Client: The target is an acyl dehydratase from Actinomycetes.

Target sequence: MSASTGETTAISAGDELPAFDVRPDPVQLFCYSAITWNPHRIHYDAPYARDVEGYDDVLVHGPLMGSWLMRLCEAWARPWGRVTSMTYRTTTSVHPGTPLTVGGVVTRGGDAPEAEIWVALPDGTRATQGSVSAVRTGGADAAGHTDVTDDRPDGGQQR

Starting binder sequence: MSVEEIEKIMAEQRRKLQEALEAGNEEEMEKIIEEYVKKLSGDGKPRLTPYEIRFALSVMLSGLYDDSVTIKFPPGDDFYEFEYN

Structure prediction before any mutation:
């Protein structure tokens, strides 16, 4: 049901973000290394990852998981606002071929909501964890139309 | 495809991306990346989503590969701003 874009969506602590699954594969990891100019062999060279670095297999990149978290956060905020900040940290090695869940839960509701976010292994371990801050804009999304009294990054806005 | 062949492909495409970056041509950079991903996949299939490609461009421009990152989203900006934690 596509409601009008003017409808206000309530955002409450405990609400779940629109979770999704991913299942990275070694070809995807190689492609990601190539386009980010990341030459570290731990991401695409399984014998090296095992025999030199001691991992069980090649590693999924932190920034690739960050891109999935960003997709989650933007899908969450787009109906009512925009994401203002996201933080993530990878604490557990993630290998290709494992189905992963990208999810989150609102920790503070209202007009400046916040959520905890994660990339989880099948056993529930949150291999990448983070948080997101957003603001309600009432569905207005025109870039550059926000007046100067709107919230914006403190002193650090630059290109 | 062997590791050596992969590394050779990576080196060949880096030059093209550097030229497009120096020219400030983001559309050409995205086009080069899309073609490059197809070549590297070996089967012509896209292995990264457009979202993953655009995020990757932001990572490349920032130089940040850290396991702990904060990202800011200024209003009206098409690129993410990355900061160390």
């Amino acid at each position: 049901m596509s409601a009008s874009t003017g409808e206000t969506t309530a955002i409450s602590a405990g609400d779940e973000l629109p979770a999704f699954d991913v299942r990275p594969d070694p070809v995807q990891l190689f492609c990601y290394s190539a386009i980010t100019w990341n030459p570290h062999r731990i991401h695409y060279d399984a014998p090296y990852a095992r025999d030199v670095e001691g991992y069980d297999d090649v590693l999924v990149h932190g920034p690739l998981m960050g891109s999935w978290l960003m997709r989650l956060c933007e899908a969450w905020a787009r109906p009512w606002g925009r994401v203002t900040s996201m933080t993530y940290r990878t604490t557990t090695s993630v290998h290709p071929g494992t189905p992963l869940t990208v999810g989150g839960v609102v920790t503070r509701g209202g007009d400046a909501p916040e959520a905890e976010i994660w990339v989880a292994l099948p056993d529930g371990t949150r291999a990448t964890q983070g948080s997101v801050s957003a603001v309600r804009t009432g569905g207005a999304d025109a870039a550059g139309h926000t007046d100067v009294t709107d919230d914006r990054p403190d002193g650090g806005q630059q290109r | 495809m062997s590791v050596e062949e992969i590394e050779k492909i990576m080196a060949e495409q880096r030059r093209k991306l550097q030229e497009a970056l120096e020219a400030g041509n983001e559309e050409e950079m995205e086009k080069i990346i899309e073609e490059y991903v197809k070549k590297l996949s070996g089967d012509g299939k896209p292995r990264l989503t457009p979202y993953e490609i655009r995020f990757a461009l932001s990572v490349m421009l920032s130089g940040l590969y850290d396991d702990s990152v904060t990202i800011k989203f200024p209003p009206g900006d098409d690129f993410y701003e990355f900061e160390y934690n």

Consultant: Every structure and binding outcome discussed here is a computational prediction, not a measurement.

Client: Is complex formation favoured or disfavoured by p.Thr70Val, in the binder's first strand?

Consultant: Neither; predicted formation is about unchanged. Threonine hydrogen-bonds to target Thr87, while the similarly shaped valine, lacking a hydroxyl, simply rests against it. That bond appears dispensable. The starting design remains the incumbent.

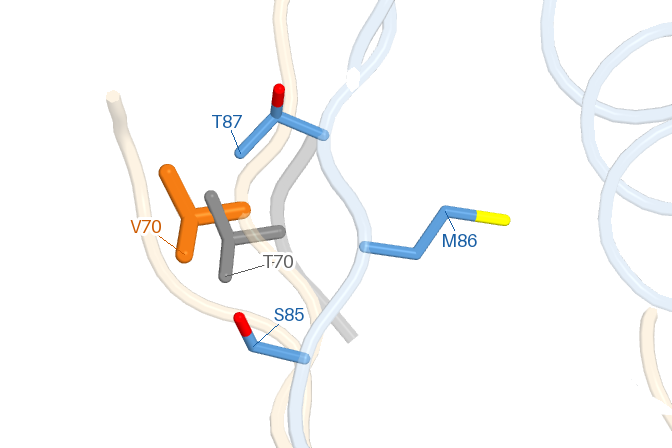
Binder substitution p.Thr70Val beside target Ser85, Met86 and Thr87, with the old side chain gray, the new one orange and target residues blue. Only one of the repeated predictions is pictured each time, with dashes for its possible hydrogen bonds; the discussion ignores those that don't recur across predictions.

Client: Does the variant with p.Leu48Ile, p.Tyr51Phe and p.Asp67Glu lose affinity?

Consultant: Yes, predicted affinity is lost, so the incumbent stays. Binder loop residue Leu48 contacts target Gln28, Tyr32 and Ile35. In the third helix, Tyr51 hydrogen-bonds to target Glu74, which phenylalanine cannot do, and loop residue Asp67 pairs its backbone with target Thr90. The variant has no reliable placement, and no single substitution can be blamed.

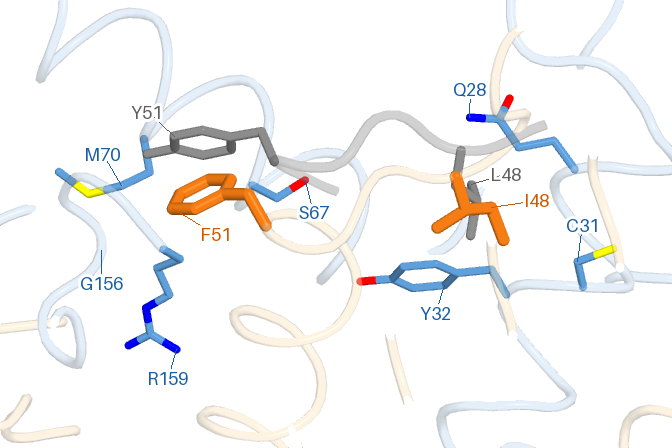
Binder p.Tyr51Phe and p.Leu48Ile, with target residues including Gln28, Tyr32 and Met70.

Client: Is the variant with p.Tyr36Met, p.Lys72Gln and p.Pro75Arg better, worse or the same as the incumbent?

Consultant: About the same in the predictions, and it is not kept. In the binder's second helix, either residue at 36 only grazes target Ile35. On the strand, Gln72 turns a faint contact into a hydrogen bond with target Ser85, while loop residue Arg75 loses proline's contact with target Arg82. These effects may be minor or may cancel.

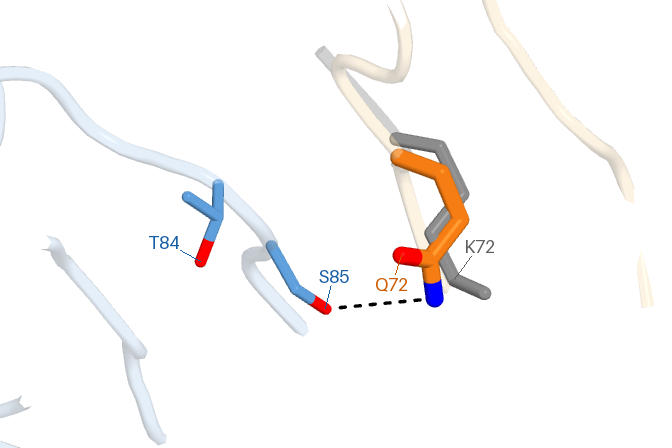
Binder p.Lys72Gln beside target Thr84 and Ser85.

Client: Does p.Ile71Val favour or disfavour the complex?

Consultant: The complex is predicted to be favoured, making this the new incumbent. This binder strand residue keeps its backbone bonding to target Met86 and now also nestles against target Met70 and Met86. Valine retains the branching that suits a strand, and its smaller size may let it settle better between the methionines.

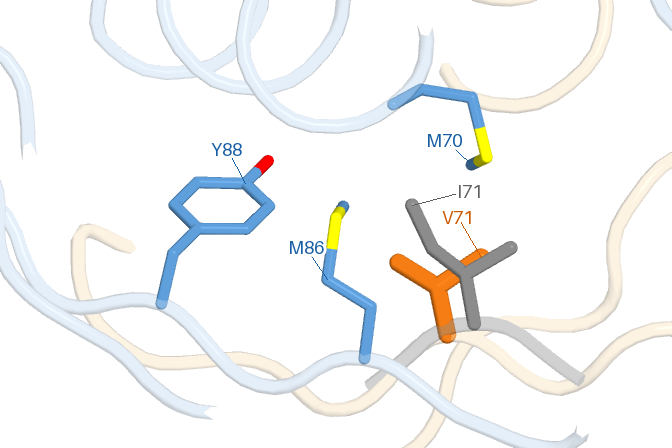
Binder p.Ile71Val with target Met70, Met86 and Tyr88.

Client: Does the variant with p.Arg54Leu and p.Asn85Gln lose affinity?

Consultant: Yes, the predicted loss is large, and both are dropped. Arg54, in the binder's third helix, lies against target Pro153, and the binder's terminal Asn85 only brushes target Thr87 and Tyr88. The variant cannot be placed with confidence, and such modest original contacts do not explain the loss.

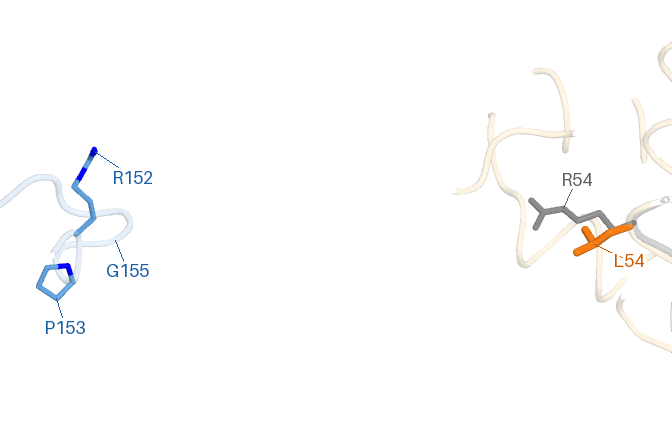
Binder p.Arg54Leu near target Arg152, Pro153 and Gly155.

Client: How does p.Ala56Ile compare with the incumbent?

Consultant: It is predicted to bind worse and is set aside. Ala56, in the binder's third helix, sits against target Tyr32 and Ile35. With isoleucine, no dependable arrangement emerges. Probably the space fits a methyl group but not a bulky, branched side chain.

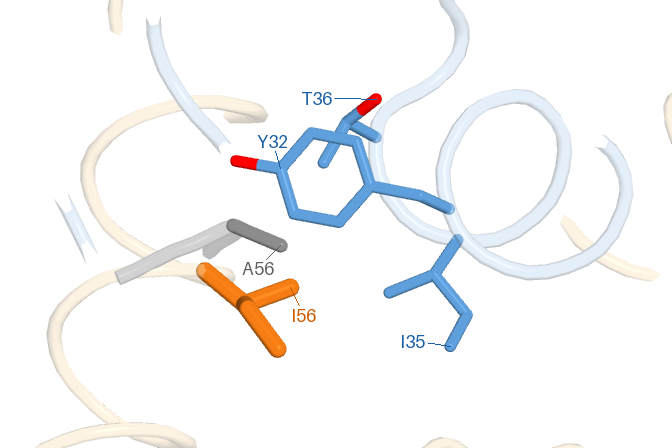
Binder p.Ala56Ile with target Tyr32, Ile35 and Thr36.

Client: Is complex formation favoured or disfavoured by p.Arg14Lys, p.Val37Phe and p.Pro74Phe together?

Consultant: Disfavoured, by prediction, so the incumbent stands. Arg14 in the binder's first helix leans on target Trp37, Val37 in its second helix meets target Ile35, and loop residue Pro74 has no lasting contact. The variant's position is uncertain. Phenylalanine might crowd the interface at 37 or loosen the loop at 74, but these effects are not separated.

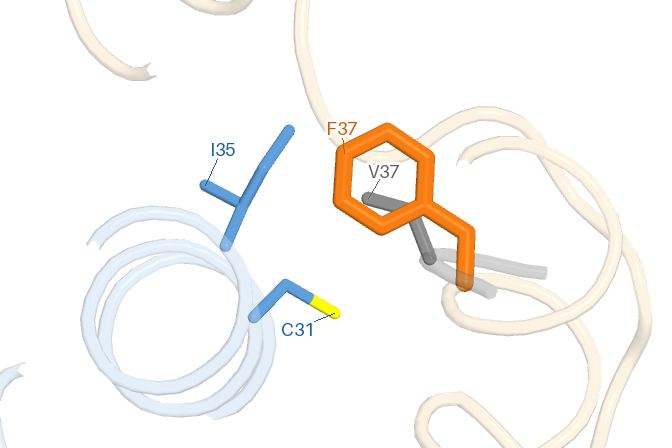
Binder p.Val37Phe beside target Cys31 and Ile35.

Client: Does the variant with p.Leu40Ala, p.Glu52Ala and p.Phe55Met lose affinity?

Consultant: Yes, modelled affinity falls, and none is kept. Leu40 in the binder's second helix touches target Phe30. In the third helix, Glu52 hydrogen-bonds to target Gln28 and Trp68, while Phe55 covers a patch including target Pro63, Ser67 and Met70. The variant finds no trustworthy placement. Removing nonpolar bulk, a hydrogen-bonding group and a ring could each contribute.

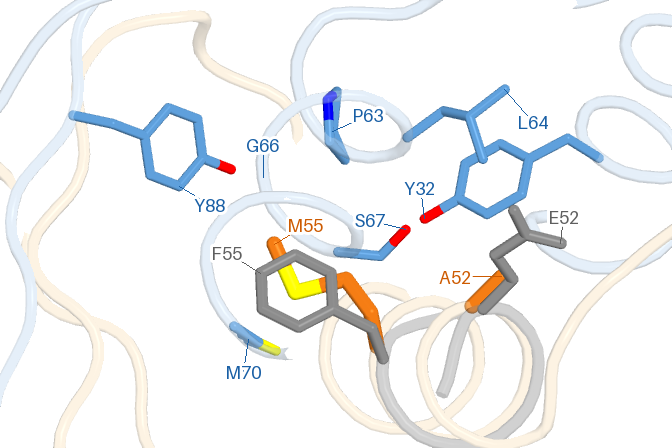
Binder p.Phe55Met and p.Glu52Ala, with target residues including Pro63, Leu64, Ser67 and Met70.

Client: Is p.Arg47Asn better, worse or the same for binding?

Consultant: Worse, the predictions say, so arginine stays. In this binder loop, Arg47 forms a salt bridge with target Asp25 and lies along target Val27 and Cys31. Asparagine hydrogen-bonds to Asp25 and touches target Gln28, but being short and neutral, it apparently cannot replace arginine's charge and reach.

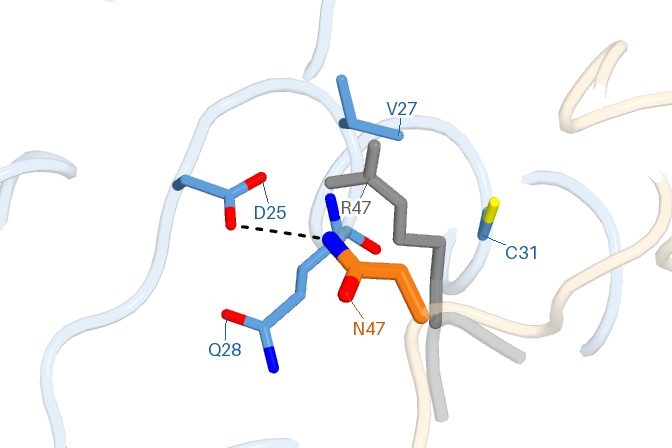
Binder p.Arg47Asn with target Asp25, Val27, Gln28 and Cys31.

Client: Does p.Ser68Asp favour or disfavour the complex?

Consultant: The computed complex is favoured, and this becomes the incumbent. Both serine and aspartate at this binder strand position contact target Arg89. A negative charge beside arginine plausibly helps, although no salt bridge appears. Nearby, binder Val71 gains contact with target Tyr88, and binder Thr70 trades its hydrogen bond to target Thr87 for simple contact.

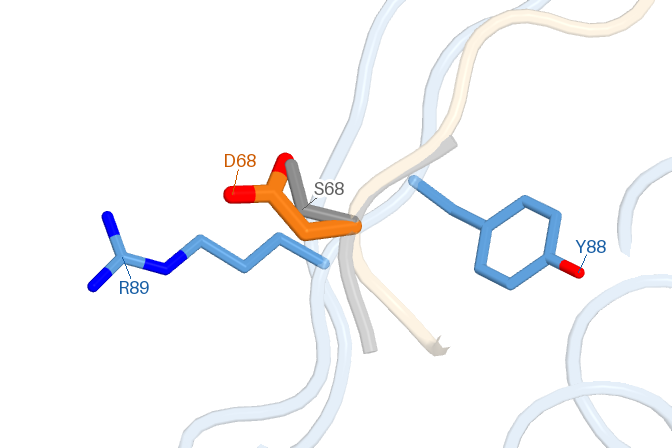
Binder p.Ser68Asp beside target Tyr88 and Arg89.

Client: Does the variant with p.Arg14Lys and p.Ile33Asn lose affinity?

Consultant: No, it gains a great deal of predicted affinity, and both are carried forward. Binder Lys14 lies against target Trp37 as arginine did, and Asn33, in the second helix, keeps isoleucine's contact with target Ile35. Other contacts change more: the first helix now reaches target Tyr44 and Asp45, with binder Glu7 hydrogen-bonding to Tyr44, while a few contacts elsewhere lapse. Better seating of that helix may explain the gain. Neither substitution can be credited alone, and Lys14 also appears in an earlier variant that fares worse.

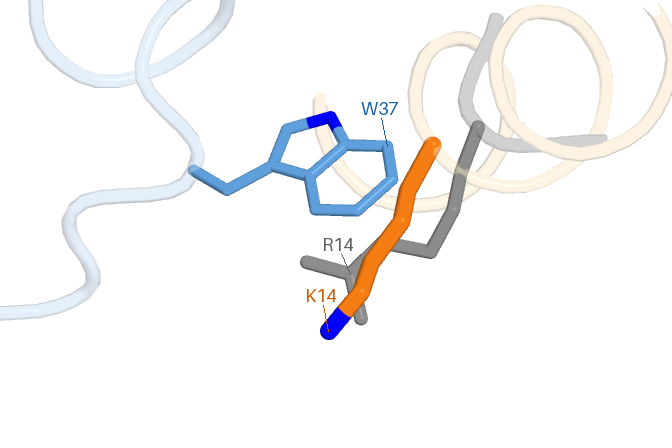
Binder p.Arg14Lys beside target Trp37.

Client: Is the variant with p.Ile6Phe, p.Phe55His and p.Thr70Ile better, worse or the same as the incumbent?

Consultant: Better by prediction, so it takes over. In the binder's first helix, Phe6 keeps contact with target Phe30 and Tyr44 and adds Ala34, as suits a larger aromatic group. Binder His55 retains a ring against target Ser67 and Met70, reaches Pro63, and uses its polarity to hydrogen-bond to target Tyr32. Binder Ile70 only skims target Met86 and Thr87. The gain belongs to the set as a whole.

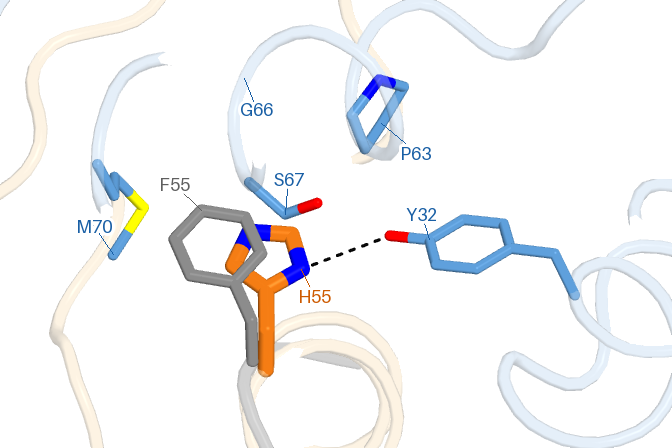
Binder p.Phe55His with target residues including Tyr32, Pro63, Ser67 and Met70.

Client: Is complex formation favoured or disfavoured by p.Met60Ala?

Consultant: Strongly disfavoured in the prediction, so methionine stays. At this position in the binder's third helix, both residues touch target Thr36 and Trp37, so the contact partners alone do not explain the drop. Alanine probably leaves empty much of the space that methionine's long nonpolar chain fills.

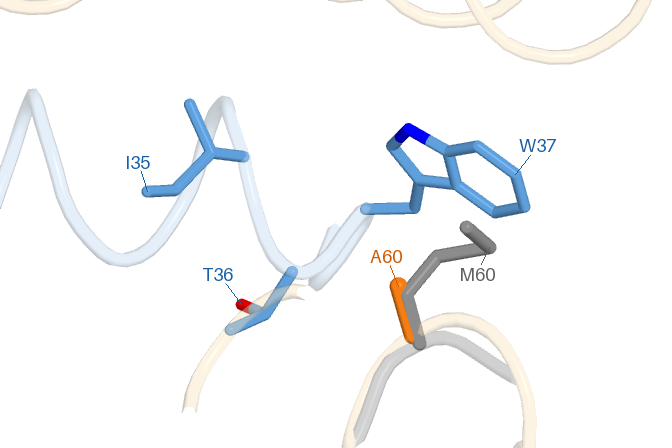
Binder p.Met60Ala with target Ile35, Thr36 and Trp37.

Client: Does the p.Val69Gly variant lose affinity?

Consultant: Yes, it is expected to bind more weakly and is not adopted. Val69, on the binder's strand, pairs its backbone with target Tyr88 and rests against that residue. Glycine holds neither contact, the binder shifts, and binder His55 loses its bond to target Tyr32. Glycine's flexibility and lack of a side chain likely undermine the strand pairing.

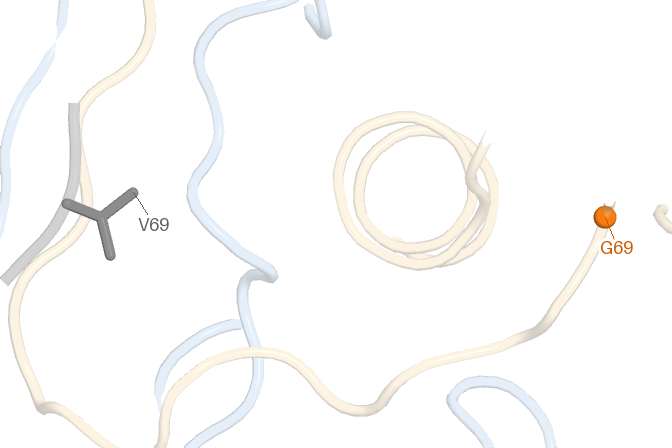
Binder p.Val69Gly, with the old binder overlaid on the new pose and no target residue near enough to draw.

Client: How does p.Lys14Asn compare with the incumbent?

Consultant: Its predicted binding is far worse, so lysine stays. In the binder's first helix, Asn14 still touches target Trp37 and even hydrogen-bonds to it, but binder Gln13 loses its own bond to that tryptophan. A long, positive side chain, as in lysine or arginine, may suit the aromatic ring better, and asparagine also tends to weaken helices.

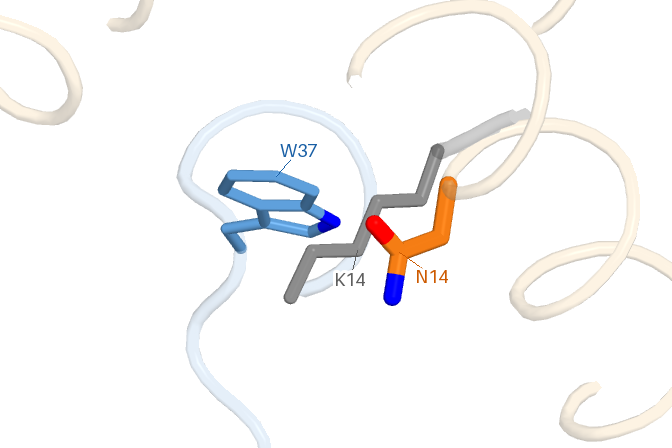
Binder p.Lys14Asn beside target Trp37.

Client: Which design is best overall?

Consultant: The one combining p.Ile6Phe, p.Arg14Lys, p.Ile33Asn, p.Phe55His, p.Ser68Asp, p.Thr70Ile and p.Ile71Val. It is predicted to bind far better than the start, with a confidently modelled interface.

Final binder sequence: MSVEEFEKIMAEQKRKLQEALEAGNEEEMEKINEEYVKKLSGDGKPRLTPYEIRHALSVMLSGLYDDDVIVKFPPGDDFYEFEYN

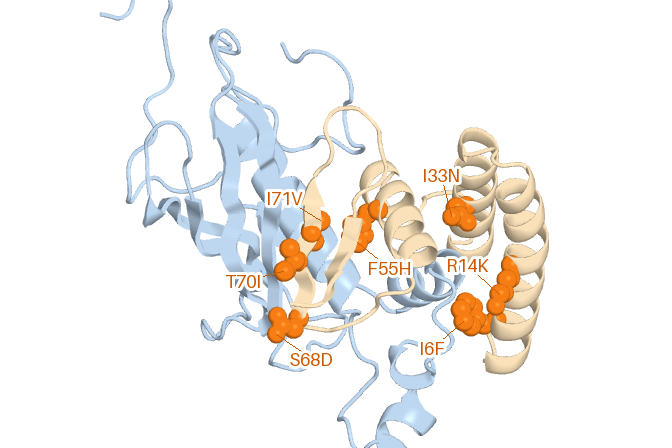
The whole final complex, with the target pale blue, the binder pale orange and side chains that differ from the start as orange spheres.

Client: What does this target want from a binder?

Consultant: The predictions favour a binder strand whose backbone pairs along target Thr84 to Thr90, with valines at binder positions 69 and 71 and aspartate at 68 beside target Arg89. Binder position 70 is more tolerant.

On the binder's helices and loops, they favour long side chains, Lys14 and Met60, against target Trp37, a small Ala56 against target Tyr32 and Ile35, and a positive Arg47 at target Asp25. The best design also has aromatic Phe6 by target Phe30 and Tyr44, and hydrogen bonds from binder Tyr51, Glu52 and His55 to target Glu74, Trp68 and Tyr32, respectively, though none of these is varied alone.

The predictions argue against bulk at binder position 56, glycine at 69, and short replacements at 14, 47 or 60, even when the replacement makes a hydrogen bond of its own.